# Mutating a nanobody against a Micrococcales thioredoxin family protein

The starting design was a 116-residue nanobody modelled against the loops of a thioredoxin family protein from Micrococcales, making contact through CDR1, CDR3 and its framework.

Target sequence: MSEHTLTVLLVPDCPHAAHALDLAQQALVAIGLNATIETLEINDQAQADRLQFAGSPSFHLDGTDLFPTNSPPAIACRVYPTTAGLSGTPDLRDLTDALNAASH

Starting nanobody: QVQLQESGGGLVQAGGSLRLSCVASGRSISELWNVWFRQAPGKERKFVAAINGDRTYYAESVKGRFTISRDNAKNTVHLQMNSLKPEDTAVYYCHSYDLSENENYWGKGTQVTVSS

In silico complex, binder last:
Amino acid sequence: MSEHTLTVLLVPDCPHAAHALDLAQQALVAIGLNATIETLEINDQAQADRLQFAGSPSFHLDGTDLFPTNSPPAIACRVYPTTAGLSGTPDLRDLTDALNAASH
Amino acid sequence: QVQLQESGGGLVQAGGSLRLSCVASGRSISELWNVWFRQAPGKERKFVAAINGDRTYYAESVKGRFTISRDNAKNTVHLQMNSLKPEDTAVYYCHSYDLSENENYWGKGTQVTVSS
Repeated sequence: MSEHTLTVLLVPDCPHAAHALDLAQQALVAIGLNATIETLEINDQAQADRLQFAGSPSFHLDGTDLFPTNSPPAIACRVYPTTAGLSGTPDLRDLTDALNAASH
Repeated sequence: QVQLQESGGGLVQAGGSLRLSCVASGRSISELWNVWFRQAPGKERKFVAAINGDRTYYAESVKGRFTISRDNAKNTVHLQMNSLKPEDTAVYYCHSYDLSENENYWGKGTQVTVSS
């Protein structure tokens, strides 16, 4: 079976890191996707540029951002629109939808 | 603590324009993300537009037709809505987001109805 890699990209001391990792786990379980969860710390602009890092947290499946954006790469917080307003992390439903779309 | 009060909703013909305003109290809007959401009958609340600092953001369905702006001196956020379509019919909510505290504030909403 093919195994995917779901990477959670974070800045140092991101206040949303624990929740982002929990969402990643929940989303993989919800859709039954066989994937390894990894974290990657982004601590300089050259790294952000190479990875197209759009802010912390970001979610990449096999190197591709699940929430594509035209924002320039930056070492900054990322903001996600949710039905409850803006948030520092996506809704679980949006993450599962993005994983489904990207993994099939 | 932030209180938000929307105004400017109403009934307008397709192709027309409306300007929504949202007056904030309790904190300066310059410290917050300022956002418009809308909710059509029977639908989930959806993002429309946001402003933070000098940057603006729009849902794809409204790009080129809607413009978000703010007046820091009056602590007011605006949404200029042009070329309105029946599918823009919704309750529009003013929303403020404090990223550092992860706190959300909501107005009571204002009805926009676009007739064909």

Numbering is sequential along each chain, not by an antibody scheme. All structures and outcomes here were computed, not measured at the bench.

The nanobody's W33, V35 and Y97 gathered around target L86, while H95, Y97 and N104 hydrogen-bonded to that loop's backbone. L99 lay against target C77 and V79. Framework residues F37, F47, W106 and E44 covered parts of the target's P81–G85 stretch, and E44 also formed a salt bridge with target R93. Each round mutated the incumbent, the best design so far.

## Round 1: Y97->N and N104->S

With Y97->N and N104->S, predicted affinity fell sharply, and the starting design remained the incumbent. The variant could not be placed reliably. Y97 had covered target V79, L86 and S87 and bonded to the G88 backbone, while N104 had bonded to the L86 backbone. Losing the aromatic ring was a plausible cause, but this round could not separate the mutations.

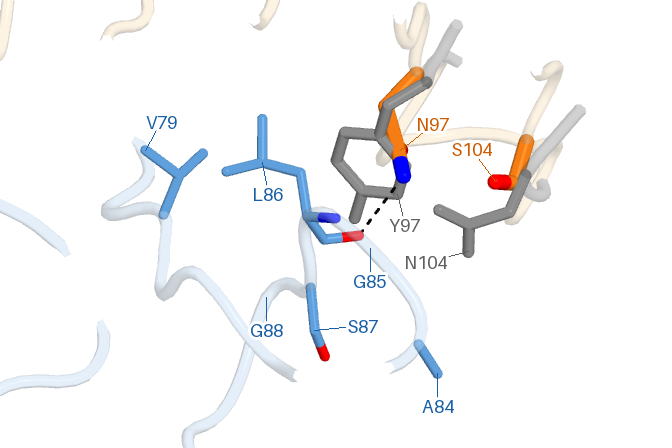
Y97->N and N104->S beside target V79 and A84–G88, with old side chains gray, new ones orange and target residues blue. The close-ups each come from a single predicted structure, whose polar contacts are dashed; the text counts only contacts that most of the models share.

## Round 2: R55->Y

The R55->Y variant came out about even with the incumbent in predicted affinity and was not kept. This CDR2 arginine had only grazed target S71 and P72, and tyrosine found no lasting contact, so there was probably little to lose.

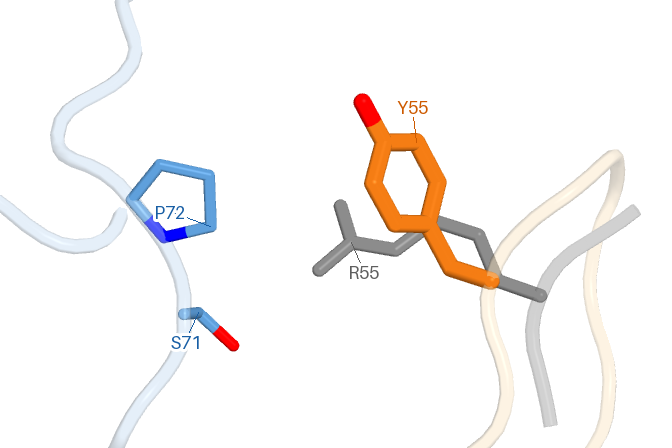
R55->Y near target S71 and P72.

## Round 3: L99->W and E103->R

The nanobody with L99->W and E103->R was a stronger predicted binder and became the incumbent. Where leucine had met target C77 and V79, tryptophan spread across C14, P15, H16 and C77. Its backbone hydrogen-bonded to H16, and it also bonded to the R78 backbone. The nanobody's N102 gained contact with target H16, while E44 lost its salt bridge. Position 103 made no consistent contact either way, so the broad indole was the likelier contributor, though it was not isolated.

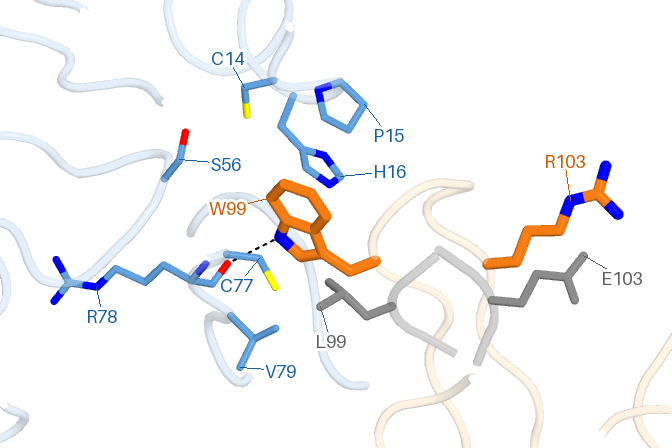
L99->W and E103->R with target C14–H16, S56 and C77–V79.

## Round 4: W33->M

The calculations indicated that W33->M strongly disfavored complex formation, and it was discarded. W33 in CDR1 had rested on target V79 and L86; with methionine, no dependable binding mode emerged. A flexible hydrophobic chain apparently could not replace a flat, rigid ring.

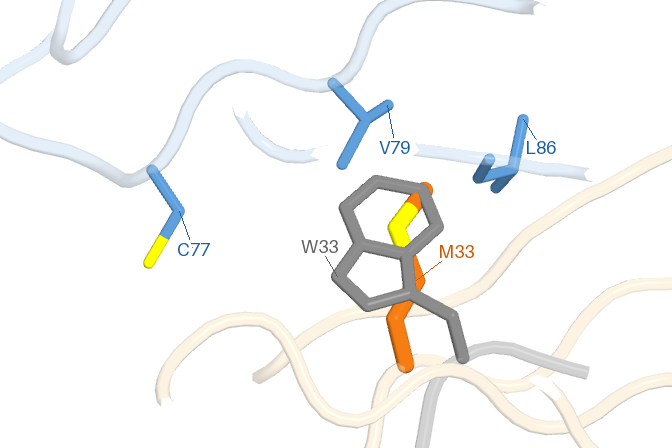
W33->M beside target C77, V79 and L86.

## Round 5: W33->F, V35->F, H95->L and Y97->W

Given W33->F, V35->F, H95->L and Y97->W together, expected affinity dropped steeply, and the incumbent stood. The variant's placement was uncertain. All four original residues had contacted target L86. Larger rings at 35 and 97 may have crowded it, and leucine could not make a side-chain hydrogen bond as histidine can, but no single mutation could be blamed.

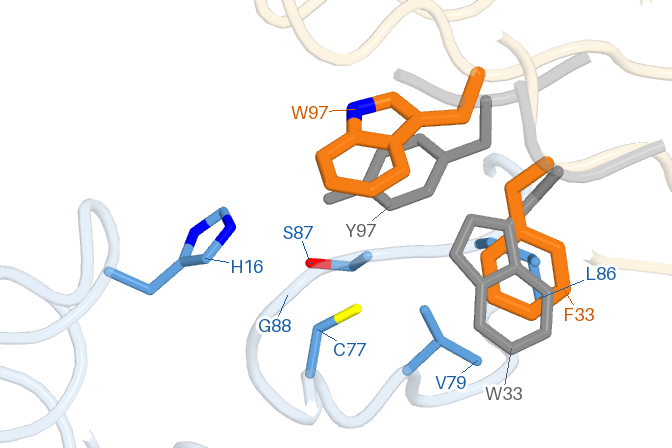
Y97->W and W33->F, laid onto the earlier design's pose, with target H16, C77, V79 and L86–G88.

## Round 6: N52->H and N102->D

The variant carrying N52->H and N102->D came out ahead in predicted affinity, and both mutations were carried forward. Position 52 in CDR2 went from no regular contact to brushing target C77. D102 stayed against target H16, while the nanobody's W106 lost target A84. A carboxylate might suit a neighboring histidine, particularly a protonated one, but the contacts changed too little to explain the gain.

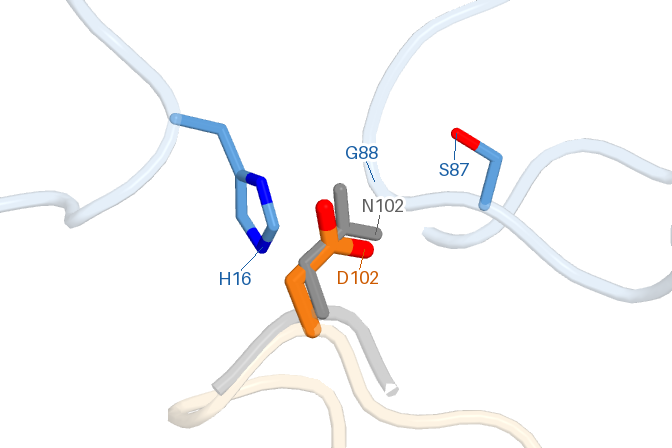
N102->D with target H16, S87 and G88.

## Round 7: Y97->F and W99->E

With Y97->F and W99->E, the nanobody was a weaker predicted binder, and the pair was dropped. Phenylalanine retained target V79, L86 and S87 but, lacking the hydroxyl, lost the bond to G88. Glutamate only skimmed target C77 and V79, giving up tryptophan's reach to C14–H16 and S56. The nanobody's D102 also left target H16, and W33 left C77, although E44 regained its salt bridge. Either mutation could have contributed.

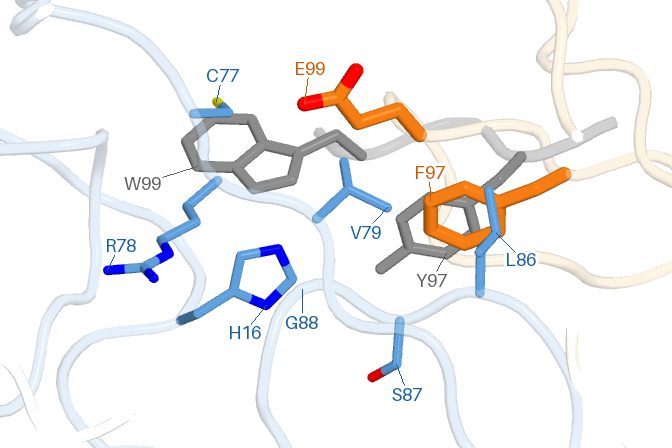
W99->E and Y97->F with target H16, C77–V79 and L86–G88.

## Round 8: N104->S

The calculations indicated that N104->S favored binding, giving a new incumbent. By now this CDR3 asparagine only brushed target A84, G85 and L86, and serine stayed lightly against A84 and L86. Those contacts did not explain the improvement. The result pointed toward Y97->N as the problem in round 1, though the surrounding sequence had since changed.

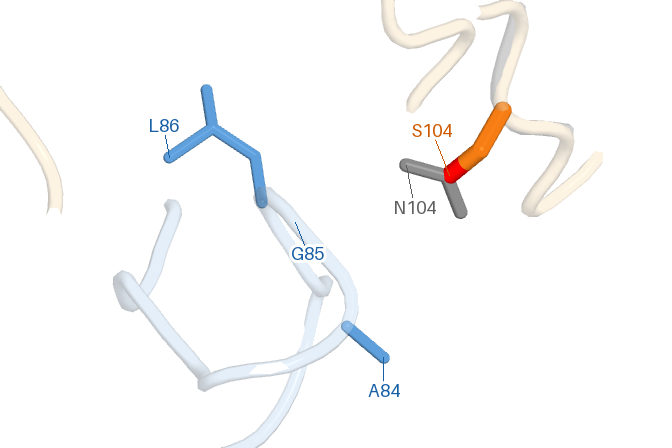
N104->S beside target A84, G85 and L86.

## Round 9: D102->T

On making D102->T, predicted affinity decreased greatly, so aspartate stayed. Both residues lay against target H16, leaving no obvious explanation in the contacts. Losing the charge may have mattered, or threonine's branched side chain may have suited the CDR3 conformation less well than aspartate or the earlier asparagine.

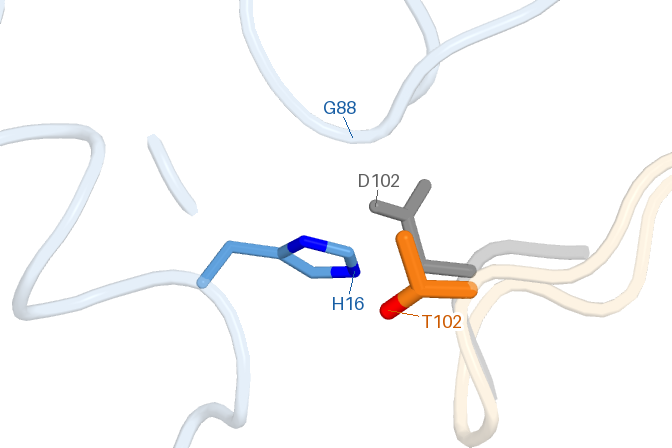
D102->T with target H16 and G88.

## Round 10: Y57->H and W99->K

Set against the incumbent, the variant with Y57->H and W99->K came out far behind in predicted affinity and was rejected. Position 57 in CDR2 grazed target S71 either way. Lysine met target C77 and V79 and bonded to the C77 backbone, but abandoned C14–H16 and S56. The nanobody's W33, R55 and H95 also lost contacts. Removing the indole seemed the likelier cause, although the mutations came together.

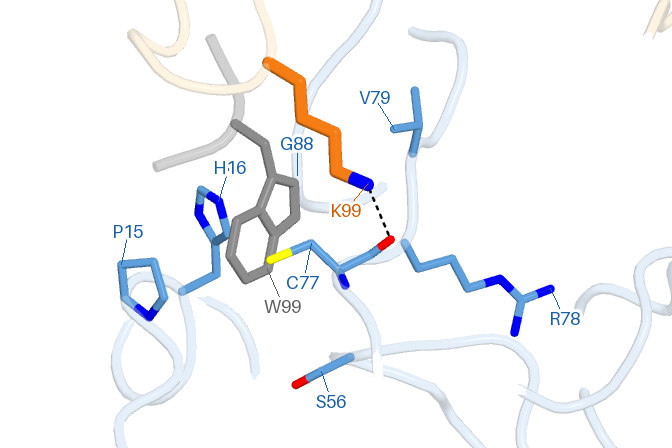
W99->K with target P15, H16, S56, C77–V79 and G88.

## Round 11: V35->A

The V35->A nanobody was a stronger predicted binder and took over as incumbent. Alanine still contacted target L86, as valine had, while the nanobody's E44 lost target T83. The smaller side chain may have let L86 settle more comfortably, though no new contact confirmed that.

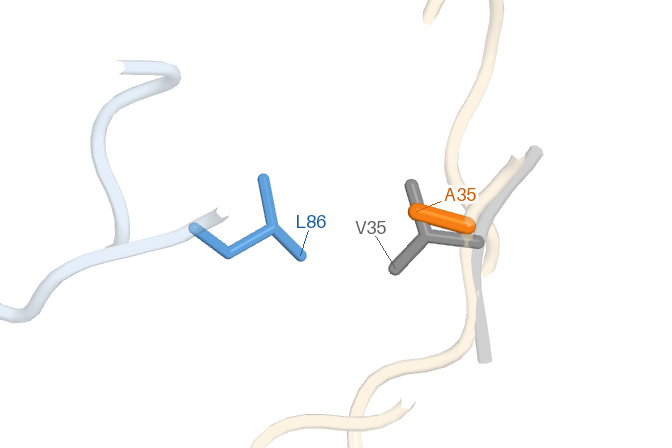
V35->A beside target L86.

## Round 12: S104->V

The calculations indicated that S104->V was roughly neutral for binding, so serine was retained. Serine had just reached target L86, and valine lightly touched A84 and L86. This peripheral position seemed to accept a small side chain, polar or not.

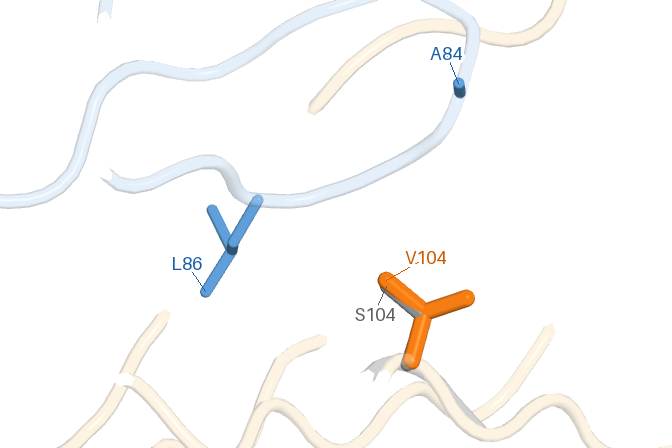
S104->V near target A84 and L86.

## Round 13: W99->S

With W99->S, expected affinity decreased, and the incumbent held. Tryptophan had spanned target C14–H16, S56 and C77, hydrogen-bonding to H16 and the S56 and R78 backbones. Serine merely grazed target V79, and the nanobody's D102 lost H16. E44 recovered target T83 and R93, apparently too little to compensate. Made alone, this mutation supported a need for the large ring.

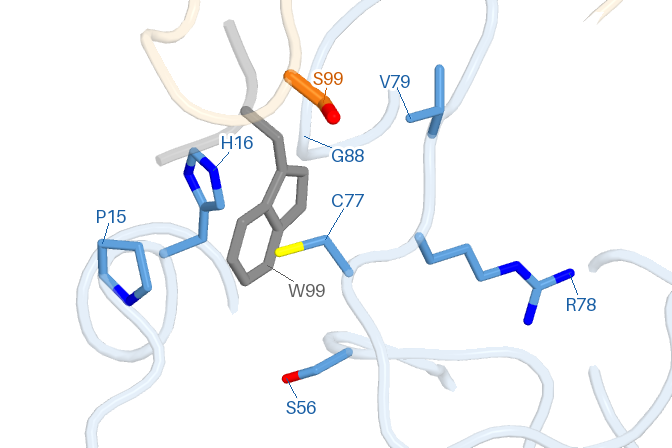
W99->S with target P15, H16, S56, C77–V79 and G88.

## Round 14: I29->L, W33->F, R55->K and Y57->T

The variant combining I29->L, W33->F, R55->K and Y57->T came out ahead in predicted affinity, and all four were kept. F33 held target C77 and V79 but released L86. K55 hydrogen-bonded to target S71, which arginine had only brushed. T57 gave up a faint contact with S71, and position 29 stayed off the interface. The new bond may have helped, but credit could not be assigned. Phenylalanine was at least tolerated at 33, consistent with a preference for a ring there.

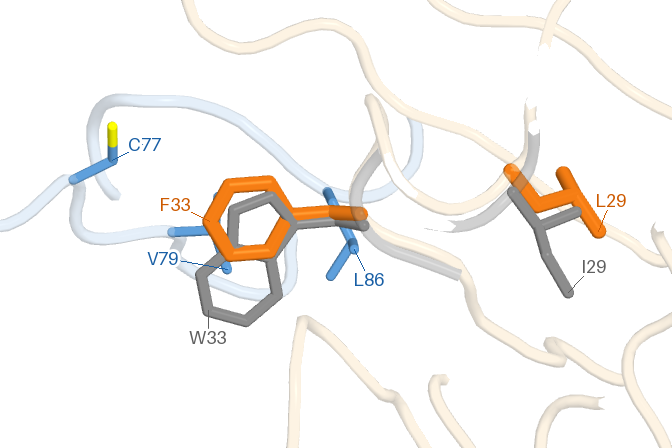
W33->F and I29->L with target C77, V79 and L86.

## Round 15: W99->E

Carrying W99->E alone, the nanobody was a much weaker predicted binder, so tryptophan remained. Glutamate kept only target C77, losing the other packing and the hydrogen bonds. The nanobody's F33 shifted from target C77 to L86, and E44's salt bridge returned. A narrow, charged side chain seemed a poor match for the surface the indole had covered.

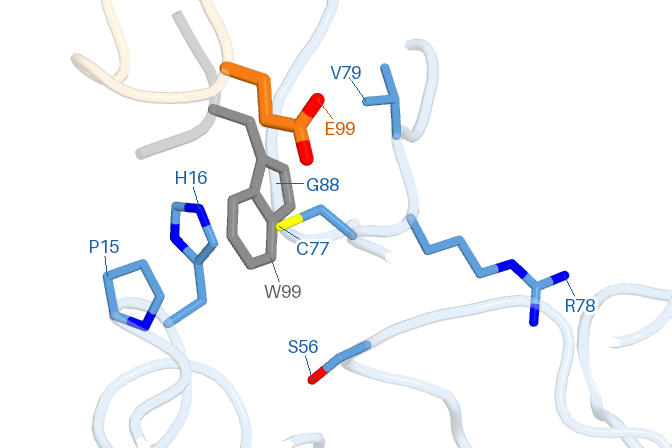
W99->E with target P15, H16, S56, C77–V79 and G88.

## Round 16: F33->L and Y97->E

The calculations indicated that F33->L with Y97->E heavily disfavored the complex, and neither was adopted. L33 met target V79 and L86 instead of C77 and V79. E97 kept only target L86, losing V79, S87 and the bond to G88. The nanobody's W99 moved from target C14 and P15 toward V79, S87 and G88, breaking its bond to H16. It may have been filling space that tyrosine vacated, though both mutations removed a ring.

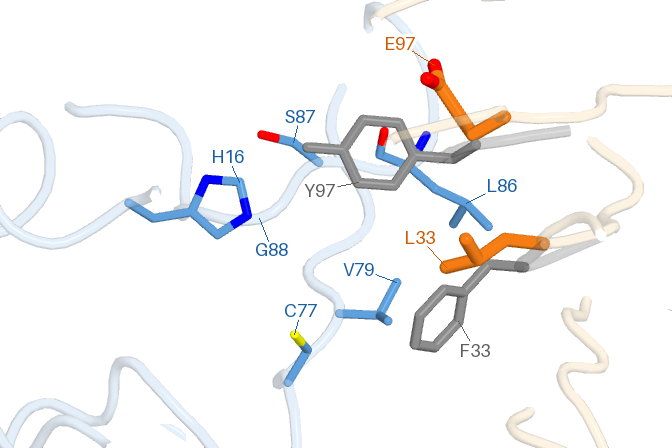
Y97->E and F33->L with target H16, C77, V79 and L86–G88.

## The final design and what the target wants

The best design overall came from round 14. It had a confidently modelled interface and was predicted to bind far better than the start. It carried I29->L, W33->F, V35->A, N52->H, R55->K, Y57->T, L99->W, N102->D, E103->R and N104->S.

Final nanobody: QVQLQESGGGLVQAGGSLRLSCVASGRSLSELFNAWFRQAPGKERKFVAAIHGDKTTYAESVKGRFTISRDNAKNTVHLQMNSLKPEDTAVYYCHSYDWSEDRSYWGKGTQVTVSS

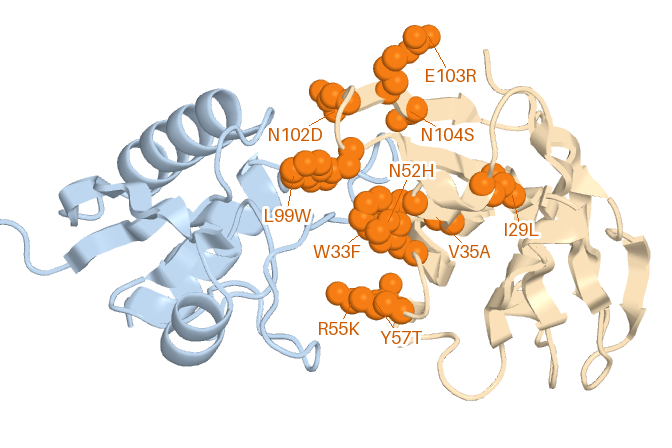
The whole final complex, with the target pale blue, the nanobody pale orange and side chains that differ from the start as orange spheres.

The predictions favored aromatic nanobody residues over the target's loops: W99 bridging target C14–H16, S56 and C77; Y97 covering V79 and L86–G88 while bonding to the backbone; and phenylalanine or tryptophan at 33 against C77 and V79. Around target L86, they favored a small alanine at 35, alongside the retained F37, F47 and hydrogen-bonding H95. At the edges, aspartate at 102 suited target H16, serine or valine served at 104, and K55 reached target S71, though its benefit was never isolated.

The predictions argued against small or charged residues at 99, non-aromatic ones at 33 or 97, threonine at 102, and adding bulk at several positions around target L86 at once. The salt bridge from the nanobody's E44 to target R93 appeared dispensable, since it returned only in variants predicted to bind less well.